Antibody side chains at an acidic site on TusC

An acidic protein surface poses a chemical problem: its carboxylates and exposed backbone groups are well served by water, and a binder that covers them must offer other partners. The site considered here, on the sulfurtransferase complex subunit TusC from Pseudoalteromonas, mixed such groups with nonpolar side chains.

Target sequence: MSENILVINHTAPFDGANIREGLDMALIFAALDQNVSWLFKGPAVLALKAGNNASHLGMKNYFKQLKTLEIYDVEQIYVCAEAMSQFDLTTDDLNIDAQLLTLDAQQALLQQQDKVVSL

Starting antibody Fv: VH: QVQLQESGPGLVKPSETLSLTCTVSGFSVDNREVHWVRQAPGKGLEWLGVIAGSFNSQYNTPFTSRLTISVDTSKNQFSLKLSSVTAADTAVYYCARRRRLALDHWGQGTLVTVSS VL: EIVLTQSPDFQSVTPKEKVTITCRASQSVGRWLHWYQQKPDQSPKLLIKHASELQSGIPSRFSGSGSGTDFTLTINSLEAEDAATYYCQQRYYVQSTFGQGTKLEIK

In silico complex, binder last:
């Protein structure tokens, strides 16, 4: 029986560890055939900016690894609409296919989850 | 090959509940979205709602009080129920699969007529 | 709600000519805009995703452009089989909307 799992990244991407942990968690749960959603809130949305240098984030070409999400059918990737506005970002600025969620939609998403992992 | 097939009663009386099913094959219902879209005769496409597996239902705002979308993963079936129907709900109803944010496969559609 | 307004509503066109259809969003949708073709009595068919990415199996005479609020679908050297209604769709939010449609007929 698949569980609904939400992975949340909400902290600033100082060294890239949190974004890597989020990706690893999403892929691990997807490999276990769980229903995975991934949400970026607050300053974590900055980790998704196109053009971020992987060396600056302390990671090898980690953004290429984000492409494995499609292979594992992890397509429910969301960004907080309020955070995007606060940092003056649009989806053109992002390096992955993600949809905006309002705060009300985020609440509805949380209410459907069996597990929430916050990073 | 990916296939979606809508089925339902064809005719529904006003004030009753419209019930449709979408039977899918060629893809897993896990982590995949199925959307419902309708098209009134001679009109454009109207998005109704989405469900992703069994955990994330979202509806178009005018329909939030009347619409329920659900899934039975054991049967590879998605369901739509629309309560308190009127003639304005007469339409062809489609189910469609999401891939890369787009609706890349659609069912053939099923016409539902609301009439006394 | 994001409103998508297409232009024109209807166009009668000559084969082999270039056709341009526009879609304007009431607020920015980035590049999360998709185009569909619907022939009479058929289901919609995906043509273009993410404003400009051609779907597999779609002829190269179709192309898309735009970002933000203004988008264009272009058909270079129109074929008779392209007579259809075309819809844009935004997927910027989970709650999606379609444009009202643009019907193309062949003269």
């Amino acid at each position: 029986m698949s569980e609904n799992i939400l992975v949340i990244n909400h902290t600033a991407p100082f060294d890239g560890a949190n974004i890597r942990e989020g990706l690893d968690m999403a892929l691990i749960f997807a490999a276990l055939d769980q229903n995975v959603s991934w949400l970026f809130k607050g300053p974590a949305v900055l980790a998704l900016k196109a053009g971020n240098n992987a060396s600056h984030l302390g990671m090898k070409n980690y953004f290429k690894q984000l492409k494995t999400l499609e292979i594992y059918d992890v397509e429910q990737i969301y960004v907080c609409a309020e955070a995007m506005s606060q940092f003056d970002l649009t989806t053109d600025d992002l390096n992955i296919d993600a949809q905006l969620l309002t705060l009300d939609a985020q609440q509805a998403l949380l209410q459907q989850q069996d597990k929430v992992v916050s990073l | 090959q990916v296939q979606l097939q809508e089925s339902g009663p064809g005719l529904v009386k006003p004030s009753e509940t419209l019930s449709l099913t979408c039977t899918v094959s060629g893809f897993s219902v896990d982590n995949r979205e199925v959307h419902w879209v309708r098209q009134a005769p001679g009109k454009g496409l109207e998005w109704l709602g989405v469900i992703a597996g069994s955990f994330n239902s979202q509806y178009n705002t005018p329909f939030t009080s009347r619409l329920t979308i659900s899934v039975d993963t054991s049967k590879n079936q998605f369901s739509l129920k629309l309560s308190s129907v009127t003639a304005a709900d007469t339409a062809v109803y489609y189910c469609a699969r999401r891939r890369r944010l787009a609706l890349d496969h659609w069912g053939q559609g099923t016409l539902v007529t609301v009439s006394s | 709600e994001i409103v998508l307004t297409q232009s024109p509503d209807f166009q009668s066109v000559t084969p082999k000519e270039k056709v341009t259809i526009t879609c304007r969003a009431s607020q920015s949708v980035g590049r999360w805009l998709h185009w569909y073709q619907q022939k009479p009595d058929q289901s919609p068919k995906l043509l273009i995703k993410h404003a400009s990415e051609l779907q597999s199996g779609i002829p190269s005479r179709f192309s898309g452009s735009g970002s933000g609020t203004d988008f264009t679908l272009t058909i270079n050297s129109l074929e008779a089989e392209d007579a259809a209604t075309y819809y844009c769709q935004q997927r910027y939010y989970v709650q999606s909307t379609f444009g009202q449609g643009t019907k193309l007929e062949i003269k």

Residues were numbered sequentially along each chain. All structures and outcomes were a prediction model's reading of the interface, with nothing measured in a laboratory. Each variant was made from, and compared with, the best design so far, called the reference.

Light-chain S28->G removed a side chain that only grazed target T90. The variant came out about level in the prediction, and the reference stayed. Glycine made no steady contact, and the even result suggested that the serine had contributed little.

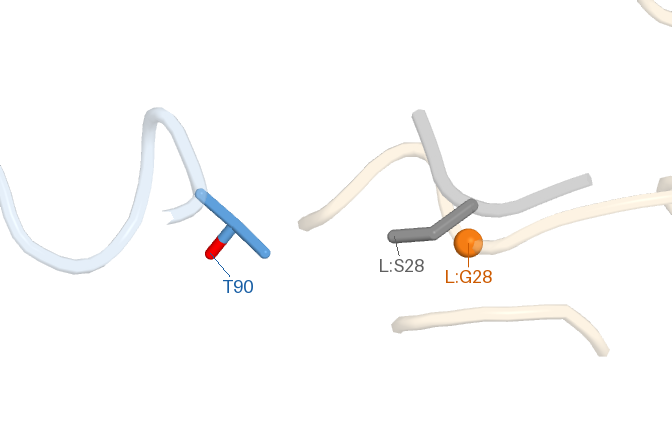
Light-chain S28->G near target T90, with the old side chain gray, the new residue orange and the target blue. These views use one predicted model apiece and draw its polar contacts as dashes; the text follows the consensus of the predictions, so the two can differ.

Heavy-chain N56->F replaced an amide that hydrogen-bonded to target Y78 and lay against L109. This variant came out ahead in the prediction and became the reference. The ring met target Y78, L101, A108 and L109, and covering this nonpolar patch probably outweighed the lost hydrogen bond.

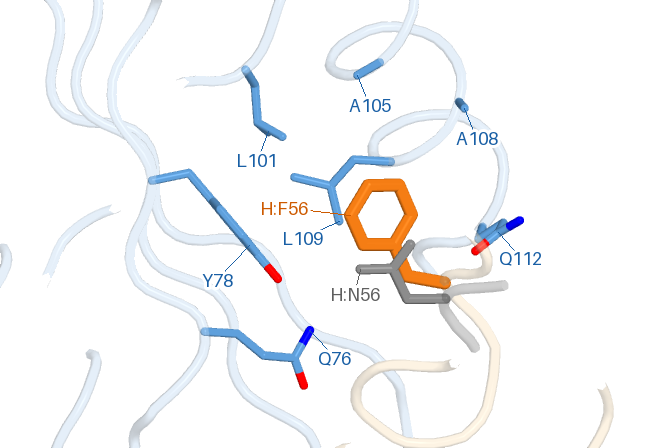
Heavy-chain N56->F beside target Y78, L101, A108 and L109.

Heavy-chain R98->F exchanged an arginine that held target E75 through packing, a salt bridge and a hydrogen bond to its backbone. The prediction put it far behind, with no reliable placement of the antibody. Phenylalanine could supply neither polar interaction, a likely cause.

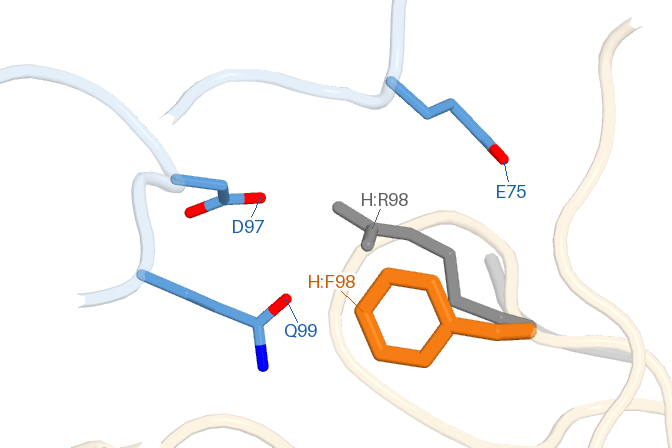
Heavy-chain R98->F, overlaid on the reference pose, near target E75, D97 and Q99.

Light-chain V94->A trimmed a side chain nestled against target Y78, Q99 and L101. It came out far behind, and the predicted arrangement was uncertain. The branches of valine probably filled space that alanine could not.

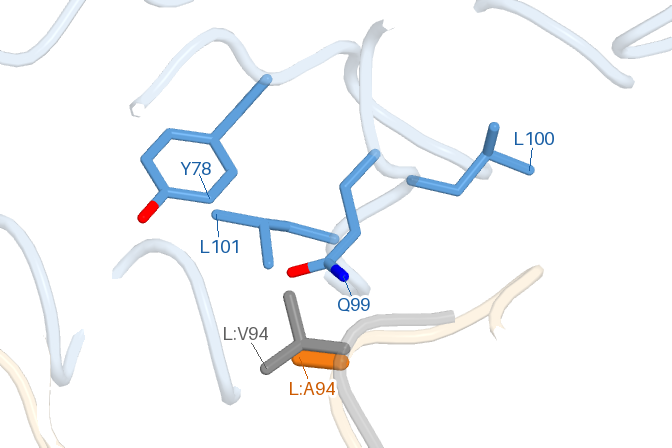
Light-chain V94->A near target Y78, Q99 and L101.

Heavy-chain D30->T was paired with light-chain W32->Y. The aspartate had brushed target S2 and N35, while the tryptophan rested on target T91 and D97 and hydrogen-bonded to the A98 backbone. The pair came out far ahead in the prediction, and both were carried forward. Threonine made only glancing contacts, but tyrosine kept the tryptophan's partners and added a hydrogen bond to the target I96 backbone. That bond, or one less negative charge near an acidic target, may have helped, though the two effects could not be separated.

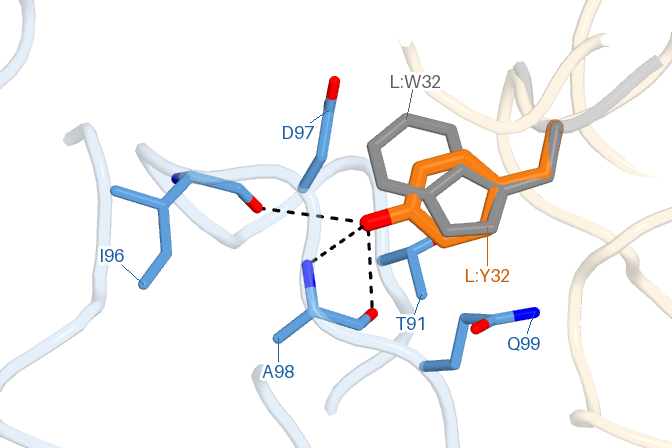
Light-chain W32->Y beside target T91, I96, D97 and A98.

The next variant combined heavy-chain R98->L with light-chain Y93->F. The arginine had hydrogen-bonded to target E75 and Q99, and the tyrosine lay against target A81, L100 and T102. The variant finished far behind in the prediction and could not be placed with confidence. Losing arginine was the likelier cause, given the earlier result there, but the missing hydroxyl was not tested alone.

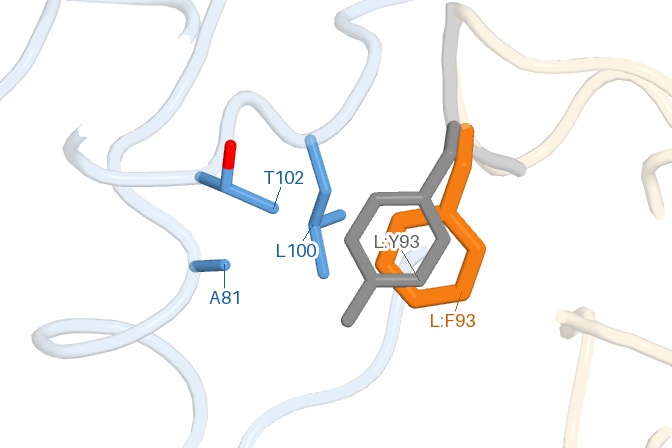
Light-chain Y93->F, overlaid on the reference pose, near target A81, L100 and T102.

Heavy-chain N31->H came with light-chain V29->H. The asparagine had hydrogen-bonded to the backbone of target Q34 and V36, whereas the valine scarcely reached target T91. The variant fell far behind, without a dependable predicted pose. Either ring may have fitted poorly where a smaller side chain had been.

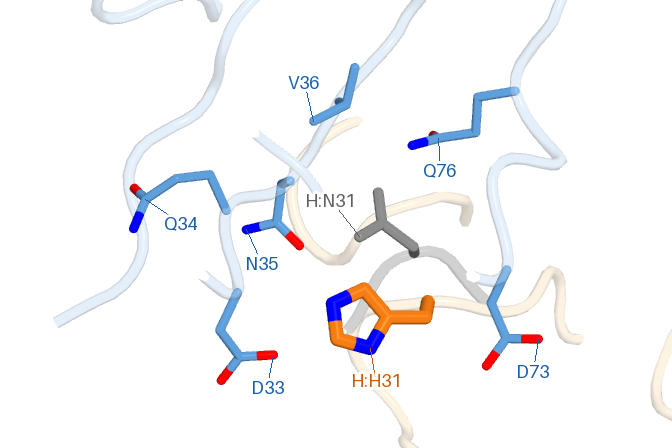
Heavy-chain N31->H, overlaid on the reference pose, near target Q34, N35 and V36.

Heavy-chain R98->S shortened the residue that linked target E75 and Q99. It came out behind in the prediction. Serine only skimmed target E75, apparently lacking the reach and charge of arginine. Its small size may explain why it cost less than phenylalanine had.

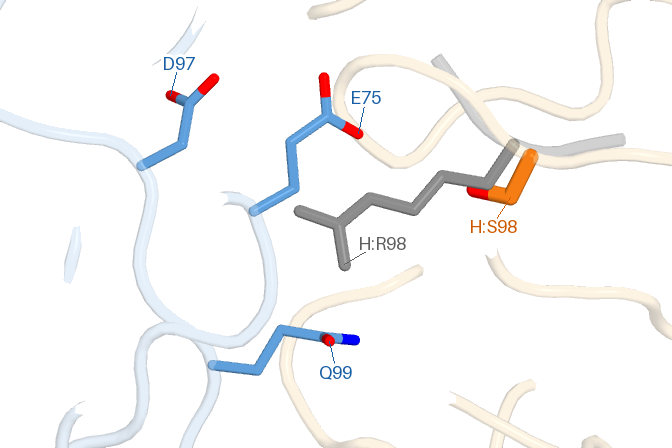
Heavy-chain R98->S near target E75, D97 and Q99.

Light-chain R31->H and Y32->K changed an arginine salt-bridged to target D92 and the ring covering target T91, D97 and A98. Together they came out far behind in the prediction. Histidine still hydrogen-bonded to target D92 and lysine took over the salt bridge, but the ring's packing and its bonds to the target backbone vanished. A charge pair seemed a poor substitute for them, although neither substitution was isolated.

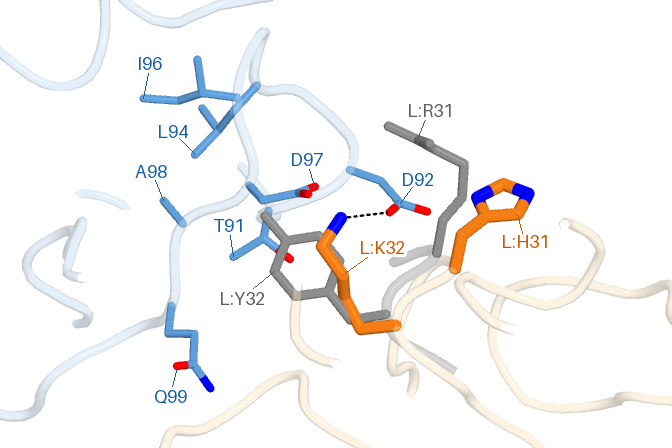
Light-chain R31->H and Y32->K near target T91, D92, I96, D97 and A98.

Heavy-chain N31->T altered the amide bonded to target Q34 and V36, and the accompanying light-chain Y92->M replaced a ring on target T90, T91 and L100. The prediction placed this variant behind. Methionine kept most of the ring's contacts, while threonine gave up the hydrogen bonds and touched target D73, which pointed tentatively to the heavy-chain substitution.

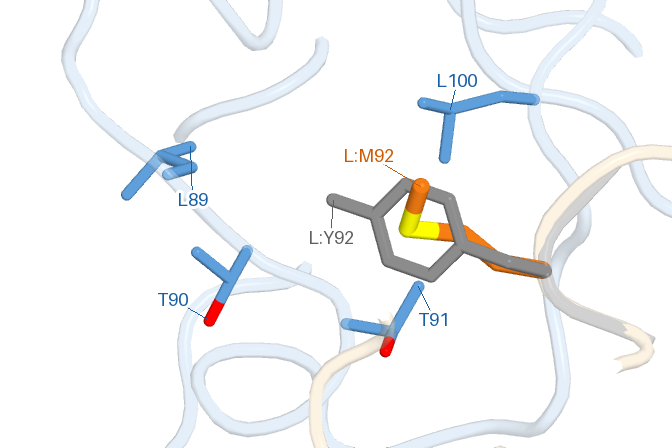
Light-chain Y92->M beside target T90, T91 and L100.

Heavy-chain R32->T was combined with light-chain G30->T. The arginine had formed salt bridges with target D73 and E75, and the glycine lay at the fringe of target T91 and D92. This pair came out far behind in the prediction. The light-chain threonine gained a hydrogen bond to target T91, but the heavy-chain threonine had no lasting contact. The lost salt bridges probably mattered, and replacing glycine may also have strained its loop.

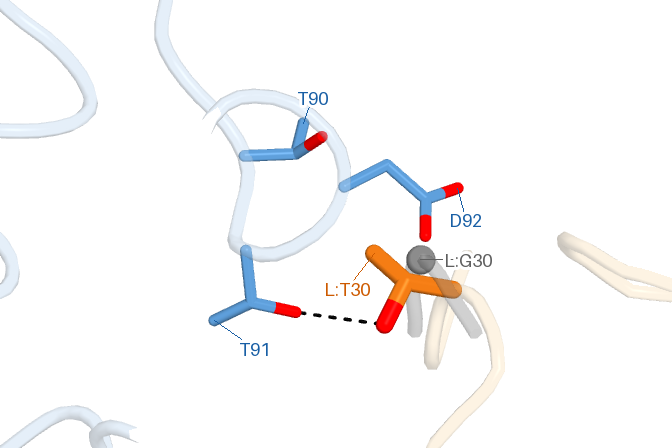
Light-chain G30->T near target T90, T91 and D92.

Heavy-chain R32->S changed the same partner of target D73 and E75 on its own. It landed behind in the prediction. Serine merely brushed target Q76, supporting the inference that these carboxylates favored a long, positive side chain here.

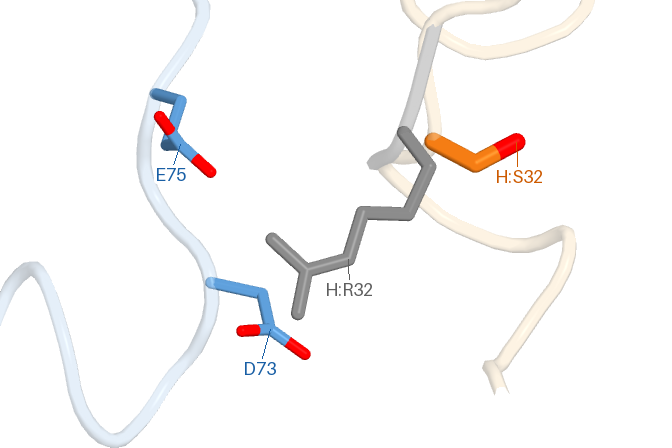
Heavy-chain R32->S near target D73 and E75.

Heavy-chain R98->H and light-chain R31->S replaced the arginines that engaged target E75 and D92, respectively. The pair came out far behind in the prediction, with no trustworthy pose. As with the other substitutions of heavy-chain R98, the loss of a long, positive side chain was a likely cause, although the light-chain share remained unknown.

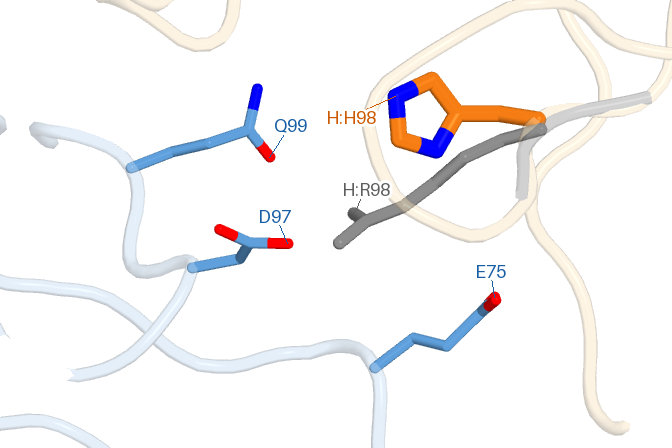
Heavy-chain R98->H, overlaid on the reference pose, near target E75, D97 and Q99.

Heavy-chain F55->G removed a ring lying against target N4, N35, L109, Q112 and Q113. The variant came out ahead in the prediction and became the reference. Glycine hardly met the target, but heavy-chain S54 now hydrogen-bonded to target N4, and heavy-chain E33 to target Q76. The ring may have suited its mostly polar surroundings poorly, or glycine may have let the loop settle differently.

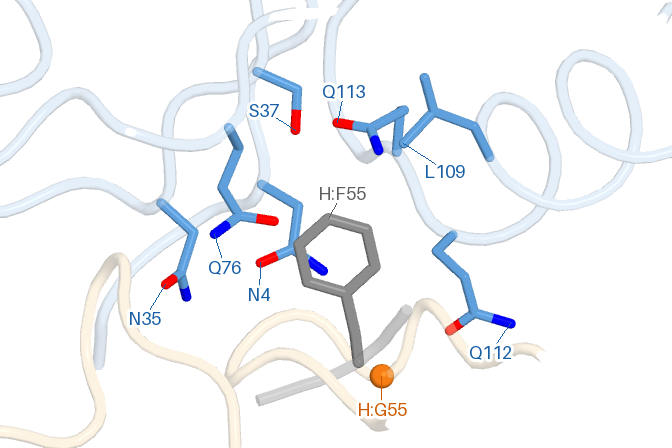
Heavy-chain F55->G near target N4, N35, L109 and Q112.

Heavy-chain R99->H accompanied light-chain Y93->I. The arginine had salt-bridged target D73 and E75, and the tyrosine rested on target L100. The variant came out behind in the prediction. Isoleucine kept that packing, but histidine offered only a hydrogen bond to target E75, so the lost charge was a plausible cause.

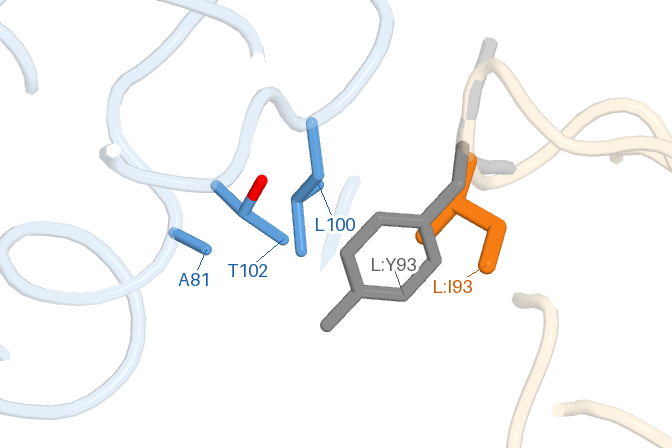
Light-chain Y93->I near target A81, L100 and T102.

Light-chain R91->N changed a residue whose backbone hydrogen-bonded to target Q99. The prediction was about even, and the reference stayed. Asparagine kept the bond, presumably because it needed no particular side chain.

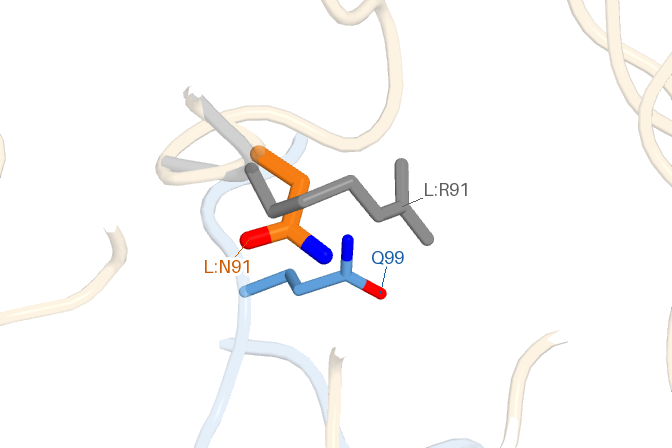
Light-chain R91->N beside target Q99.

The best design overall carried heavy-chain D30->T, F55->G and N56->F with light-chain W32->Y. It came out far ahead of the start, with a confidently predicted interface.

Final design: VH: QVQLQESGPGLVKPSETLSLTCTVSGFSVTNREVHWVRQAPGKGLEWLGVIAGSGFSQYNTPFTSRLTISVDTSKNQFSLKLSSVTAADTAVYYCARRRRLALDHWGQGTLVTVSS VL: EIVLTQSPDFQSVTPKEKVTITCRASQSVGRYLHWYQQKPDQSPKLLIKHASELQSGIPSRFSGSGSGTDFTLTINSLEAEDAATYYCQQRYYVQSTFGQGTKLEIK

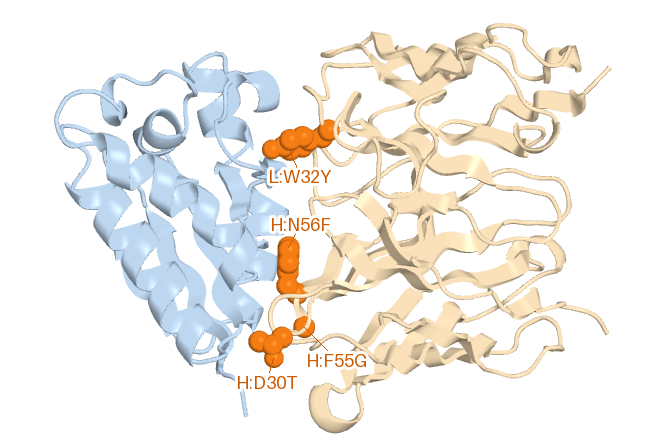
The final complex, with the target pale blue, the binder pale orange and side chains that differ from the start as orange spheres.

The predictions favored arginines at heavy-chain 32 and 98, facing target D73 and E75. They also favored a further arginine at heavy-chain 99 and hydrogen bonds to the target backbone from heavy-chain N31 and light-chain Y32, although the evidence for these three came from paired substitutions. The nonpolar patch around target Y78 was best served by phenylalanine at heavy-chain 56 and valine at light-chain 94, with glycine preferred to a ring at heavy-chain 55. The changes to avoid, by these predictions, were removing positive charge opposite the acidic loop, giving up the bonds to the target backbone, and shrinking the side chains that packed against target Y78.